User: The target is a DUF4136 domain-containing protein from Gammaproteobacteria.

Target sequence: MNRSLITSALAACLFALPALQQANAQLFPRGNGLALADVDRFDMYVQILDWVDIEQDETTFRLSTLKEFEEQLAEVGIRRQAASRDYLVCALQARQQDNEVTYSTSLEYWQLESTGPHRLIWQQSRLAGSTARRFDAERVAADCAGVLIAEWQRWNNT

Starting minibinder: NGVTPEDRRDYQPNKDMLVFAIEDYKVGLLSEEDVEEVIELAEEHKPSIVKLMMKLVPGVKNEEEAKKLFDKELEEAKEKLKE

This is the structural model for those sequences.
């Protein structure tokens, strides 16, 4: 059995409850971004935790979102570095009903200790909605990148 | 490193990092060398991952079983890299 499914399910449960109860653009932070100070190289992942009735291919959407995410971060000097102990996850849950998509994004900053477990250092999630036609990788990537850039610039005030 | 209830809420993202790295490689977002670095990182953390497998993966009862599962998944990733 894949332990990532268990980890993803726990995170999904935490974010799914707000999405089911409210339709607002609230941010749900955990931790703070102090550890982002002086770090401009991260590994990066997009993870789709829930994909309900969405009429787009999940894998294609994940890869397109990652490409957009990397490109938007590169504009402010944040680069992907494979196998970095500092890494970012743009986690997505999405549901389509009729012509409307309700989704949440969670931008997560993780650190891998030298011999220890992966640790979630900071995260910030967002609830959003769009029409099915406007729901695309660029929008999701912008939601994740915007959250990261805002916090990163706060701690890397150049 | 002892696992506490709080640690379970903060435990690592799964081994899907290797799966994602290979997918990213196949569309040109990562190089083969990049994926090799992800593999090396996983190998470096094998003891830590094995301990978590024993506690969190149903059906893994001891260290020997966890090591076999880790080695199997790592070899599968290496094979996919060659595809």
């Amino acid at each position: 059995m894949n332990r990532s499914l268990i980890t993803s399910a726990l995170a999904a449960c935490l974010f799914a409850l707000p999405a089911l109860q409210q339709a607002n653009a609230q941010l749900f932070p955990r931790g703070n971004g102090l550890a982002l100070a002086d770090v401009d190289r991260f590994d990066m992942y997009v993870q789709i935790l829930d994909w309900v009735d969405i009429e787009q291919d999940e894998t294609t959407f994940r890869l397109s979102t990652l490409k957009e995410f990397e490109e938007q971060l590169a504009e402010v000097g944040i680069r992907r570095q494979a196998a970095s102990r500092d890494y970012l996850v743009c986690a997505l849950q999405a549901r389509q009903q009729d012509n409307e998509v309700t989704y949440s994004t969670s931008l997560e900053y993780w650190q891998l200790e030298s011999t220890g477990p992966h640790r979630l250092i900071w995260q910030q999630s967002r609830l959003a909605g769009s029409t099915a036609r406007r729901f695309d990788a660029e929008r999701v990537a912008a939601d994740c990148a915007g959250v990261l850039i805002a916090e990163w610039q706060r701690w890397n005030n150049t | 490193n002892g696992v506490t209830p709080e640690d379970r809420r903060d435990y690592q993202p799964n081994k899907d990092m290797l799966v994602f790295a290979i997918e990213d490689y196949k569309v040109g977002l990562l190089s083969e060398e990049d994926v090799e670095e992800v593999i090396e990182l996983a190998e470096e953390h094998k003891p830590s991952i094995v301990k978590l497998m024993m506690k969190l993966v149903p059906g893994v009862k001891n260290e020997e079983e966890a090591k076999k599962l880790f080695d199997k998944e790592l070899e599968e990733a290496k094979e996919k890299l060659k595809e």

Model: Every structure described here, and every gain, loss or tie in binding, is a computational estimate.

User: I need a binder at least as good as the template, meaning the best design so far. Does the variant with Asn1Trp and Phe20Ala clear that bar?

Model: No, it is predicted to fall far short, with no reliable binding arrangement. Binder Asn1 has no stable contact, but Phe20, in the first helix, rests against target Tyr45, Gln47 and Arg62. Removing that ring is the likelier cause, though the replacements are not separated.

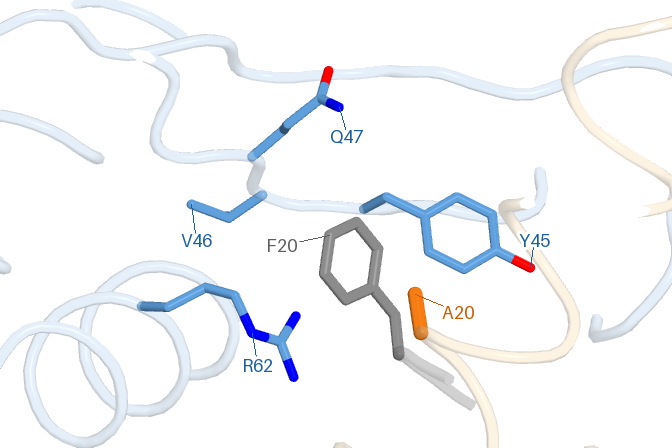
Phe20Ala near target Tyr45, Gln47 and Arg62, with the old side chain gray, the new one orange and target residues blue. Only one of the repeated predictions is pictured each time, with dashes for its possible hydrogen bonds; the text goes by what most predictions agree on, which may be fewer bonds.

User: Can I order Arg9Tyr, Asn14Trp, Glu44Asp and His45Lys together without worrying about losing binding?

Model: No, predicted binding drops. Tyr9 newly reaches target Trp110, and Trp14 reaches Leu112 and His118. In the binder's second helix, however, the shorter Asp44 loses the salt bridge to target Arg85, and Lys45 keeps the histidine's backbone hydrogen bonds but leaves Leu112. These losses may outweigh the added aromatic contacts.

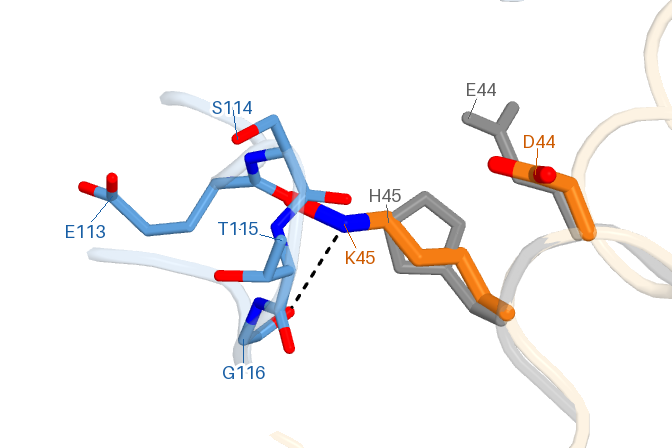
His45Lys and Glu44Asp, with target residues Glu113 through Gly116.

User: Is binding impaired by Val27Ala with Leu29Ile?

Model: No, it is predicted to hold, so the template stays. Ala27 still meets target Leu63, and Ile29, in the loop after the binder's first helix, keeps leucine's contacts with target Leu66 and Lys67. Isoleucine offers similar nonpolar bulk, which probably suits this helical surface.

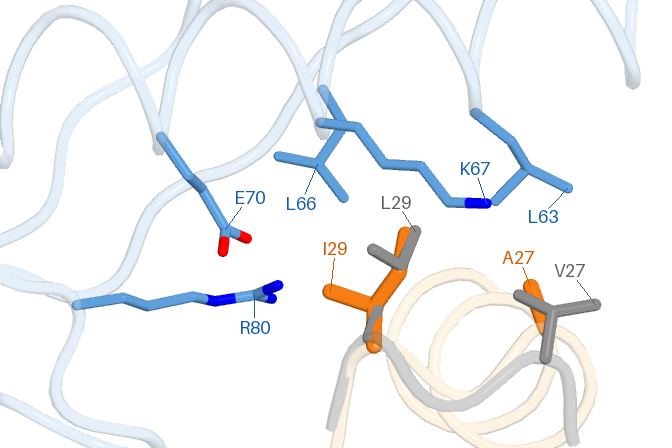
Leu29Ile and Val27Ala, with target Leu63, Leu66 and Lys67.

User: Is binding lost with Arg9Phe?

Model: No, it should be preserved in the prediction, without a gain. Arg9 has no steady partner, whereas the phenylalanine lies against target Trp110. The binder also moves, and its Met17 leaves target His118, so one contact may simply offset another.

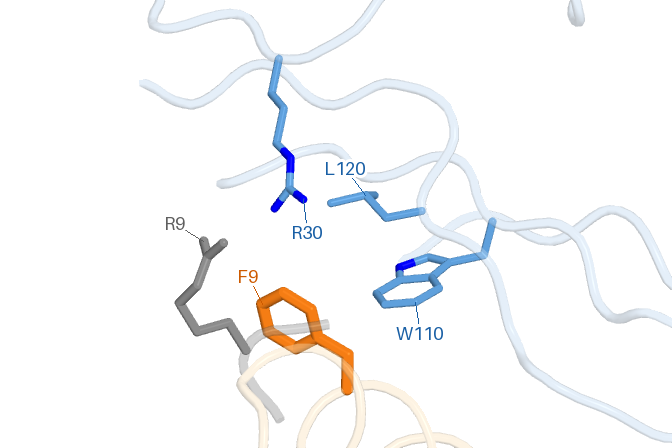
Arg9Phe, with target Arg30, Trp110 and Leu120.

User: Can the variant with Asp10Gln, Leu30Phe, Glu44Ile and Leu52Ile out-bind the template?

Model: No, it is predicted to be far weaker and finds no convincing placement. In the template, Asp10 grazes target Trp110 and His118, Leu30 leans on target Arg80, and Leu52 has no stable contact. Isoleucine cannot reproduce Glu44's salt bridge to target Arg85, but that is only one possible cause.

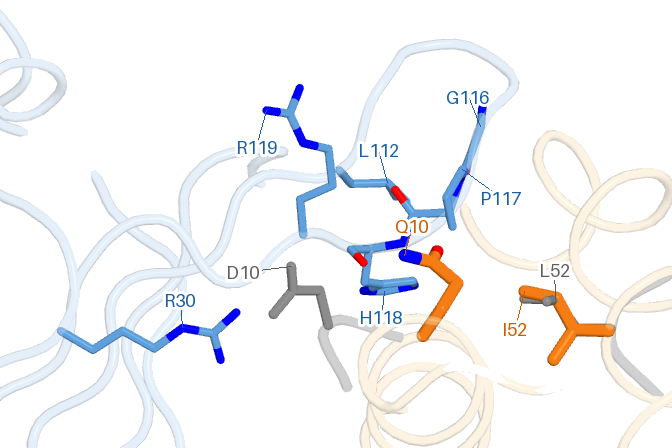
Asp10Gln and Leu52Ile, with target Leu112, Pro117 and His118.

User: Does the variant with Tyr11Ser, Glu23Gln, Asp24Val and Asp34Tyr at least match the template?

Model: No, it falls far short in the prediction, again without a dependable complex. Binder Tyr11 normally touches target Leu10, and Asp34 touches Ala82. Binder Glu23 and Asp24 both form salt bridges with target Arg62, and Asp24 also with Arg80. Neutralizing the acids that face these arginines is a plausible cause.

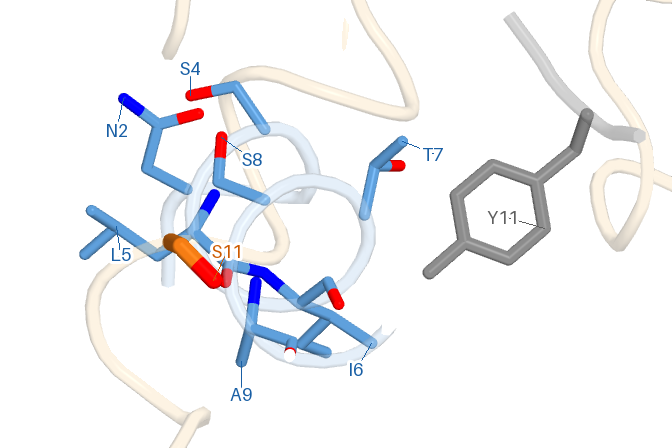
Tyr11Ser, with target Leu5, Ile6 and Ala9.

User: Can I order Met17Arg without risking binding?

Model: Yes, predicted binding improves, and this variant becomes the template. Met17, in the binder's first helix, lies against target Tyr45, Tyr87 and His118. Arginine gives up His118 but keeps the tyrosines, adding a salt bridge to Asp43 and a hydrogen bond to the Ser84 backbone. It probably suits the site because its long stem covers the rings while its charged tip reaches polar partners.

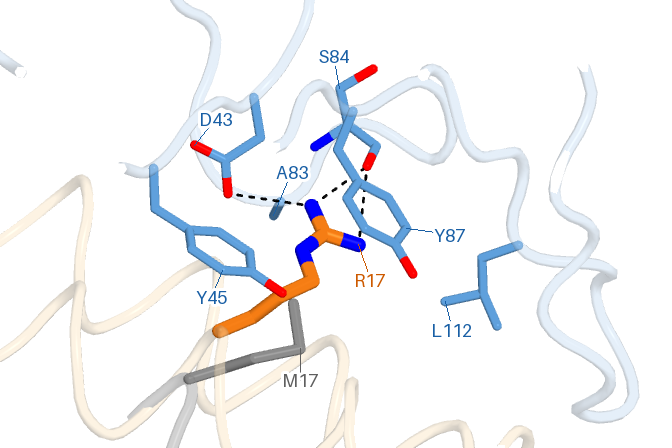
Met17Arg, with target Asp43, Tyr45, Ser84 and Tyr87.

User: Is binding impaired by Asp16Glu with Phe20Tyr?

Model: Yes, it is predicted to weaken. Glu16 keeps the aspartate's hydrogen bond to target Gln47 but loses contact with Tyr45. Tyr20 has the same neighbors as phenylalanine, with no hydrogen bond evident for its hydroxyl. Either change could disturb the fit around target Tyr45.

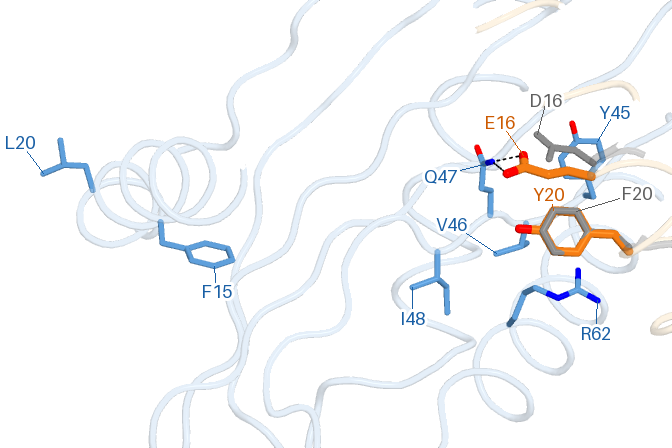
Phe20Tyr and Asp16Glu, with target Tyr45, Gln47 and Arg62.

User: Is binding lost with Leu29Ala?

Model: Yes, predicted binding declines sharply. The binder's loop leucine covers target Leu66 and Lys67, whereas alanine only brushes Glu70 and Arg80. Since isoleucine is tolerated in the earlier variant, this position appears to need a sizable nonpolar side chain to reach the target helix.

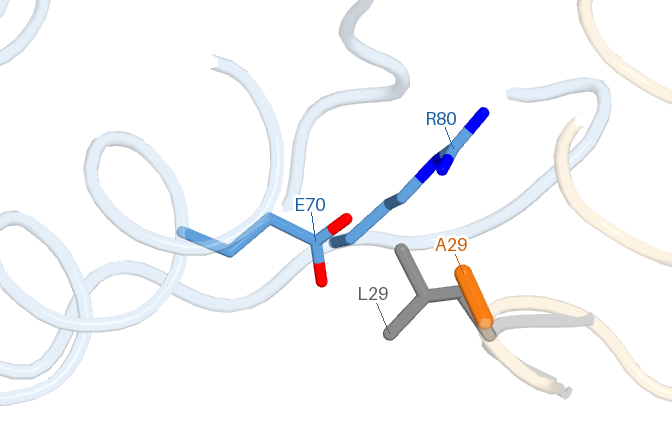
Leu29Ala, with target Glu70 and Arg80.

User: Can Phe20Trp with Asp24Glu out-bind the template?

Model: No, the pair is predicted to bind far less well. Trp20 retains the phenylalanine's partners. Glu24 touches target Leu66 and keeps the Arg80 salt bridge, but loses the one to Arg62. Binder Asp16 also leaves target Tyr45 and Gln47. Both new side chains are larger, so crowding may be responsible despite the conserved chemistry.

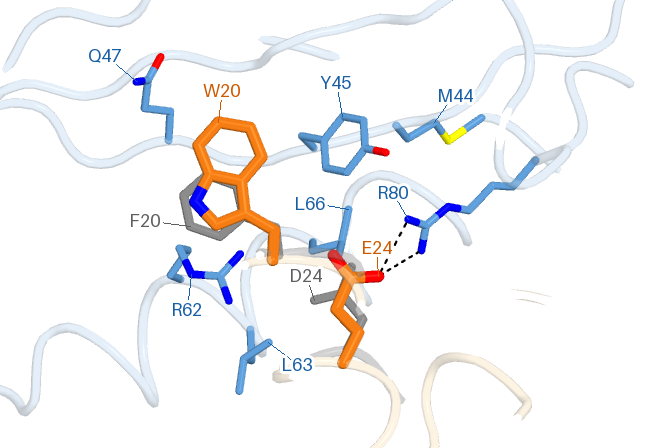
Asp24Glu and Phe20Trp, with target Tyr45, Arg62, Leu66 and Arg80.

User: I need to at least equal the template. Does Asp10Asn clear that bar?

Model: No, it is predicted to fall short. Asp10 only skims target Pro117 and His118, while asparagine sits against both and hydrogen-bonds to the His118 backbone. The binder shifts and its Val38 leaves target Ala82, but the contacts do not clearly explain the decline.

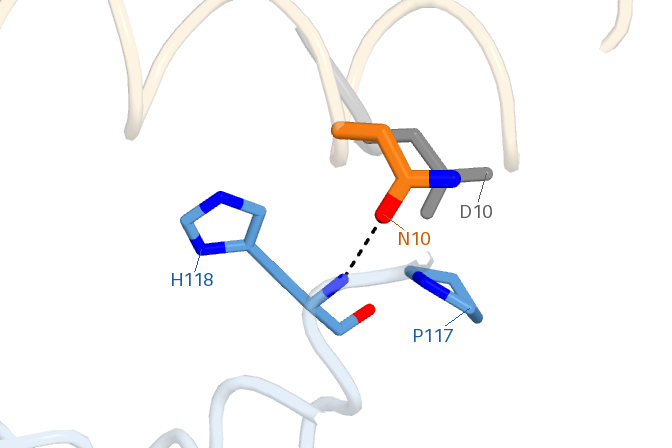
Asp10Asn, with target Pro117 and His118.

User: Can I order Val38Tyr with His45Met and keep binding?

Model: Yes, binding is expected to improve, making this the template. In the binder's second helix, Tyr38 keeps valine's contacts with target Ala82 and Ala83 and adds hydrogen bonds to Asp43, Arg80 and the Ala83 backbone. Met45 gives up histidine's bonds to the target's Glu113 and Ser114 backbone, resting on Leu112 and Thr115. Tyrosine's reach and hydroxyl offer a plausible explanation, though neither replacement is tried alone.

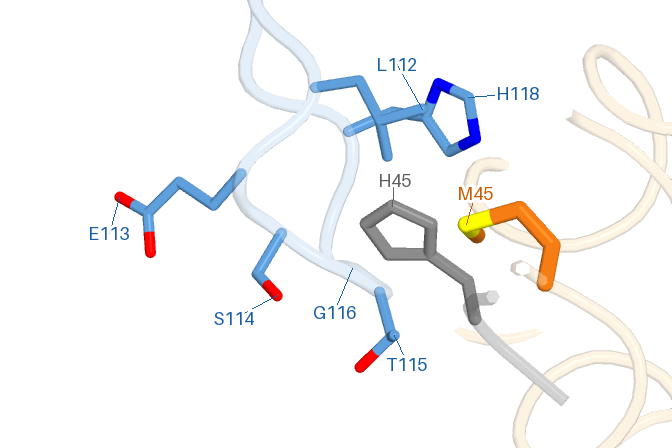
His45Met, with target Leu112, Glu113, Ser114 and Thr115.

User: Is binding impaired by combining Pro13His, Asp16Asn, Val27Ala and Glu37Ala?

Model: Not at all; predicted binding is enhanced, and the template takes on all of them. Where binder Pro13 touches only target His118, histidine also meets Trp110 and hydrogen-bonds to Tyr45 and Tyr87. A polar ring seems well matched to this aromatic patch. Asn16 trades a hydrogen bond with target Gln47 for contact with Tyr45, Ala27 stays on target Leu63, and position 37 remains peripheral. The credit belongs to the combination.

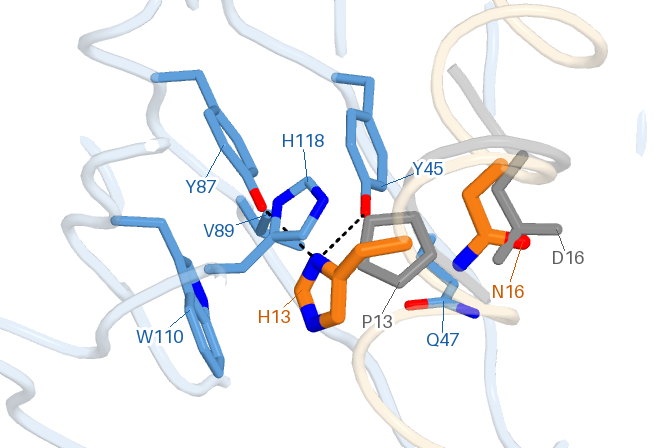
Pro13His and Asp16Asn, with target Tyr45, Gln47, Tyr87, Trp110 and His118.

User: Is binding lost with Met45Phe?

Model: No, it is predicted to stay about level, and methionine remains. The ring keeps target Leu112 and exchanges Thr115 for Arg85, Ser114 and Gly116. The broader contact brings no evident benefit.

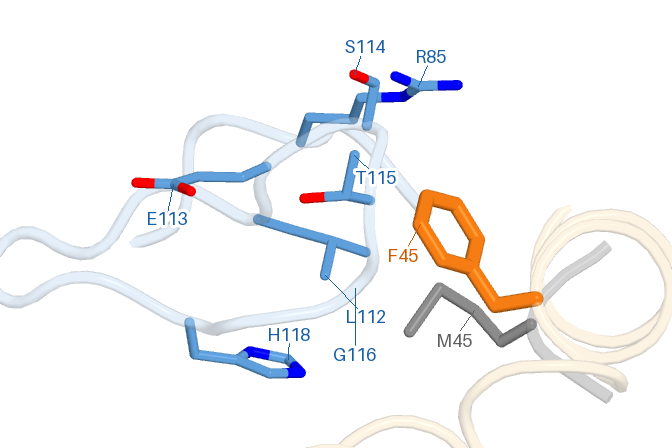
Met45Phe, with target Arg85, Leu112, Ser114 and Gly116.

User: Can the Met45Asn variant out-bind the template?

Model: No, the prediction is a tie, leaving the template unchanged. Methionine lies against target Leu112 and Thr115, whereas the smaller, polar asparagine makes only glancing contact with Leu112, Ser114 and Gly116. Together with the phenylalanine result, this suggests that binder position 45 contributes little here.

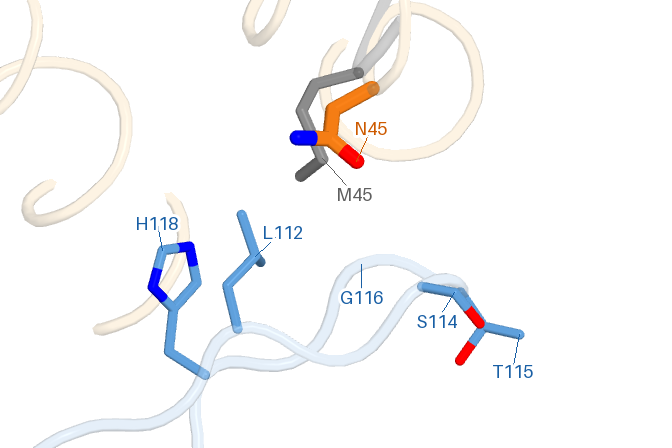
Met45Asn, with target Leu112, Ser114 and Gly116.

User: Does the variant with Asn14Met, Phe20Ile, Asp24Ala and Ser48Thr hold up against the template?

Model: No, its predicted binding is much weaker. Met14 loses asparagine's hydrogen bond to target His118. Ile20 keeps only Tyr45 of the ring's target partners, and Ala24 forfeits the salt bridges to Arg62 and Arg80. Thr48 loses serine's bond to the target's Thr115 backbone. Any of these losses could contribute.

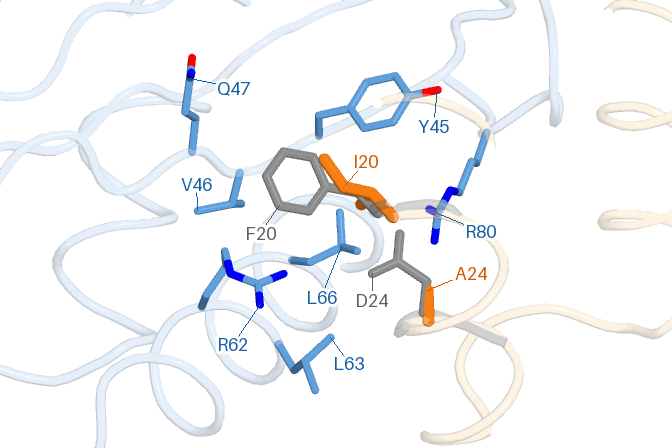
Phe20Ile and Asp24Ala, with target Tyr45, Gln47, Arg62 and Arg80.

User: Can I order Asp10Tyr, Asp24Ile, Leu41Trp and Ser48Leu together without sacrificing binding?

Model: No, a large drop is predicted. In this template, Asp10 and Ser48 hydrogen-bond to the target backbone at His118 and Thr115, respectively, and their replacements lose those bonds. Ile24 keeps target Leu66 but cannot pair with the arginines, while Trp41 retains leucine's contacts with target Ala83 and Leu112. Added bulk apparently fails to compensate for the lost polar interactions.

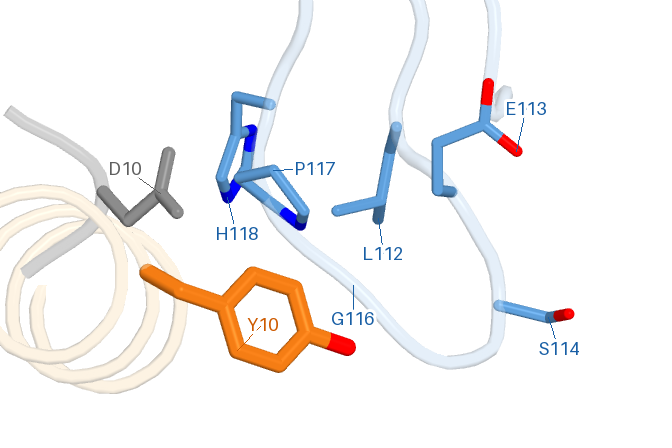
Asp10Tyr, with target Gly116, Pro117 and His118.

User: Is binding impaired by Ala27Val with Met45Phe?

Model: No, it is predicted to be preserved, and the template stands. Val27 touches target Leu63 as alanine does, although binder Glu23 loses that contact, and Phe45 sits as it does on its own. Since Met45Phe alone also ties, either small side chain seems adequate at binder position 27.

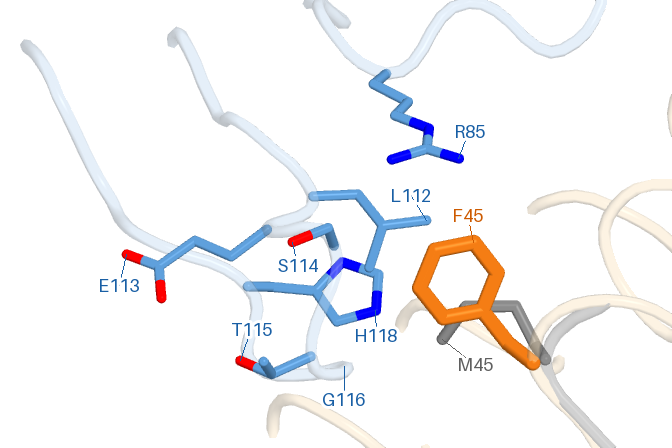
Met45Phe, with target Arg85, Leu112, Ser114 and Gly116.

User: Which design is best overall?

Model: It is the one carrying Pro13His, Asp16Asn, Met17Arg, Val27Ala, Glu37Ala, Val38Tyr and His45Met. It is predicted to bind far better than the starting design, with a confidently modelled interface.

Final sequence: NGVTPEDRRDYQHNKNRLVFAIEDYKAGLLSEEDVEAYIELAEEMKPSIVKLMMKLVPGVKNEEEAKKLFDKELEEAKEKLKE

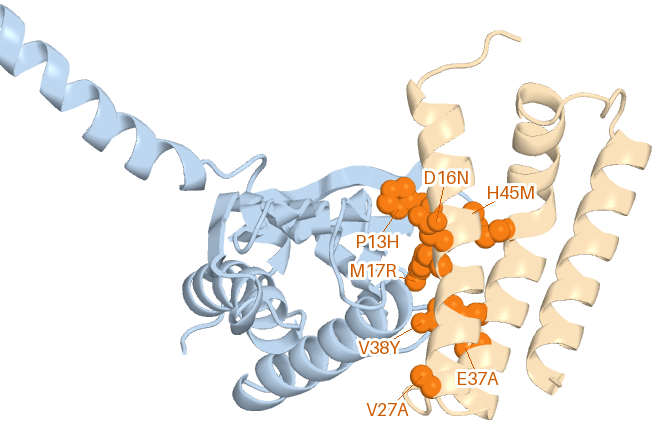
The final complex, with the target pale blue, the binder pale orange and side chains that differ from the start as orange spheres.

User: What does this target want from a binder?

Model: The predictions favor side chains that combine close packing with polar bonds around the target's Asp43, Tyr45 and Tyr87. Arginine at binder position 17 has the most direct support, while His13 and Tyr38 fit the same pattern within improved combinations. Binder position 29 needs a sizable nonpolar residue, leucine or isoleucine, against target Leu66 and Lys67.

They also favor keeping binder Phe20 against target Tyr45, Gln47 and Arg62, and binder Asp24 between target Arg62 and Arg80. Every variant altering either fares worse, although always with other replacements present. With less certainty, binder Glu23 and Glu44 are worth keeping for their salt bridges, and Ser48 for its backbone hydrogen bond. Binder Asp10 is preferred over asparagine.

Binder position 27 accepts alanine or valine, and position 45 accepts methionine, phenylalanine or asparagine. The predictions argue against shrinking Leu29, resizing Phe20, removing the acids that face the target's arginines, or assuming that extra contact alone means tighter binding.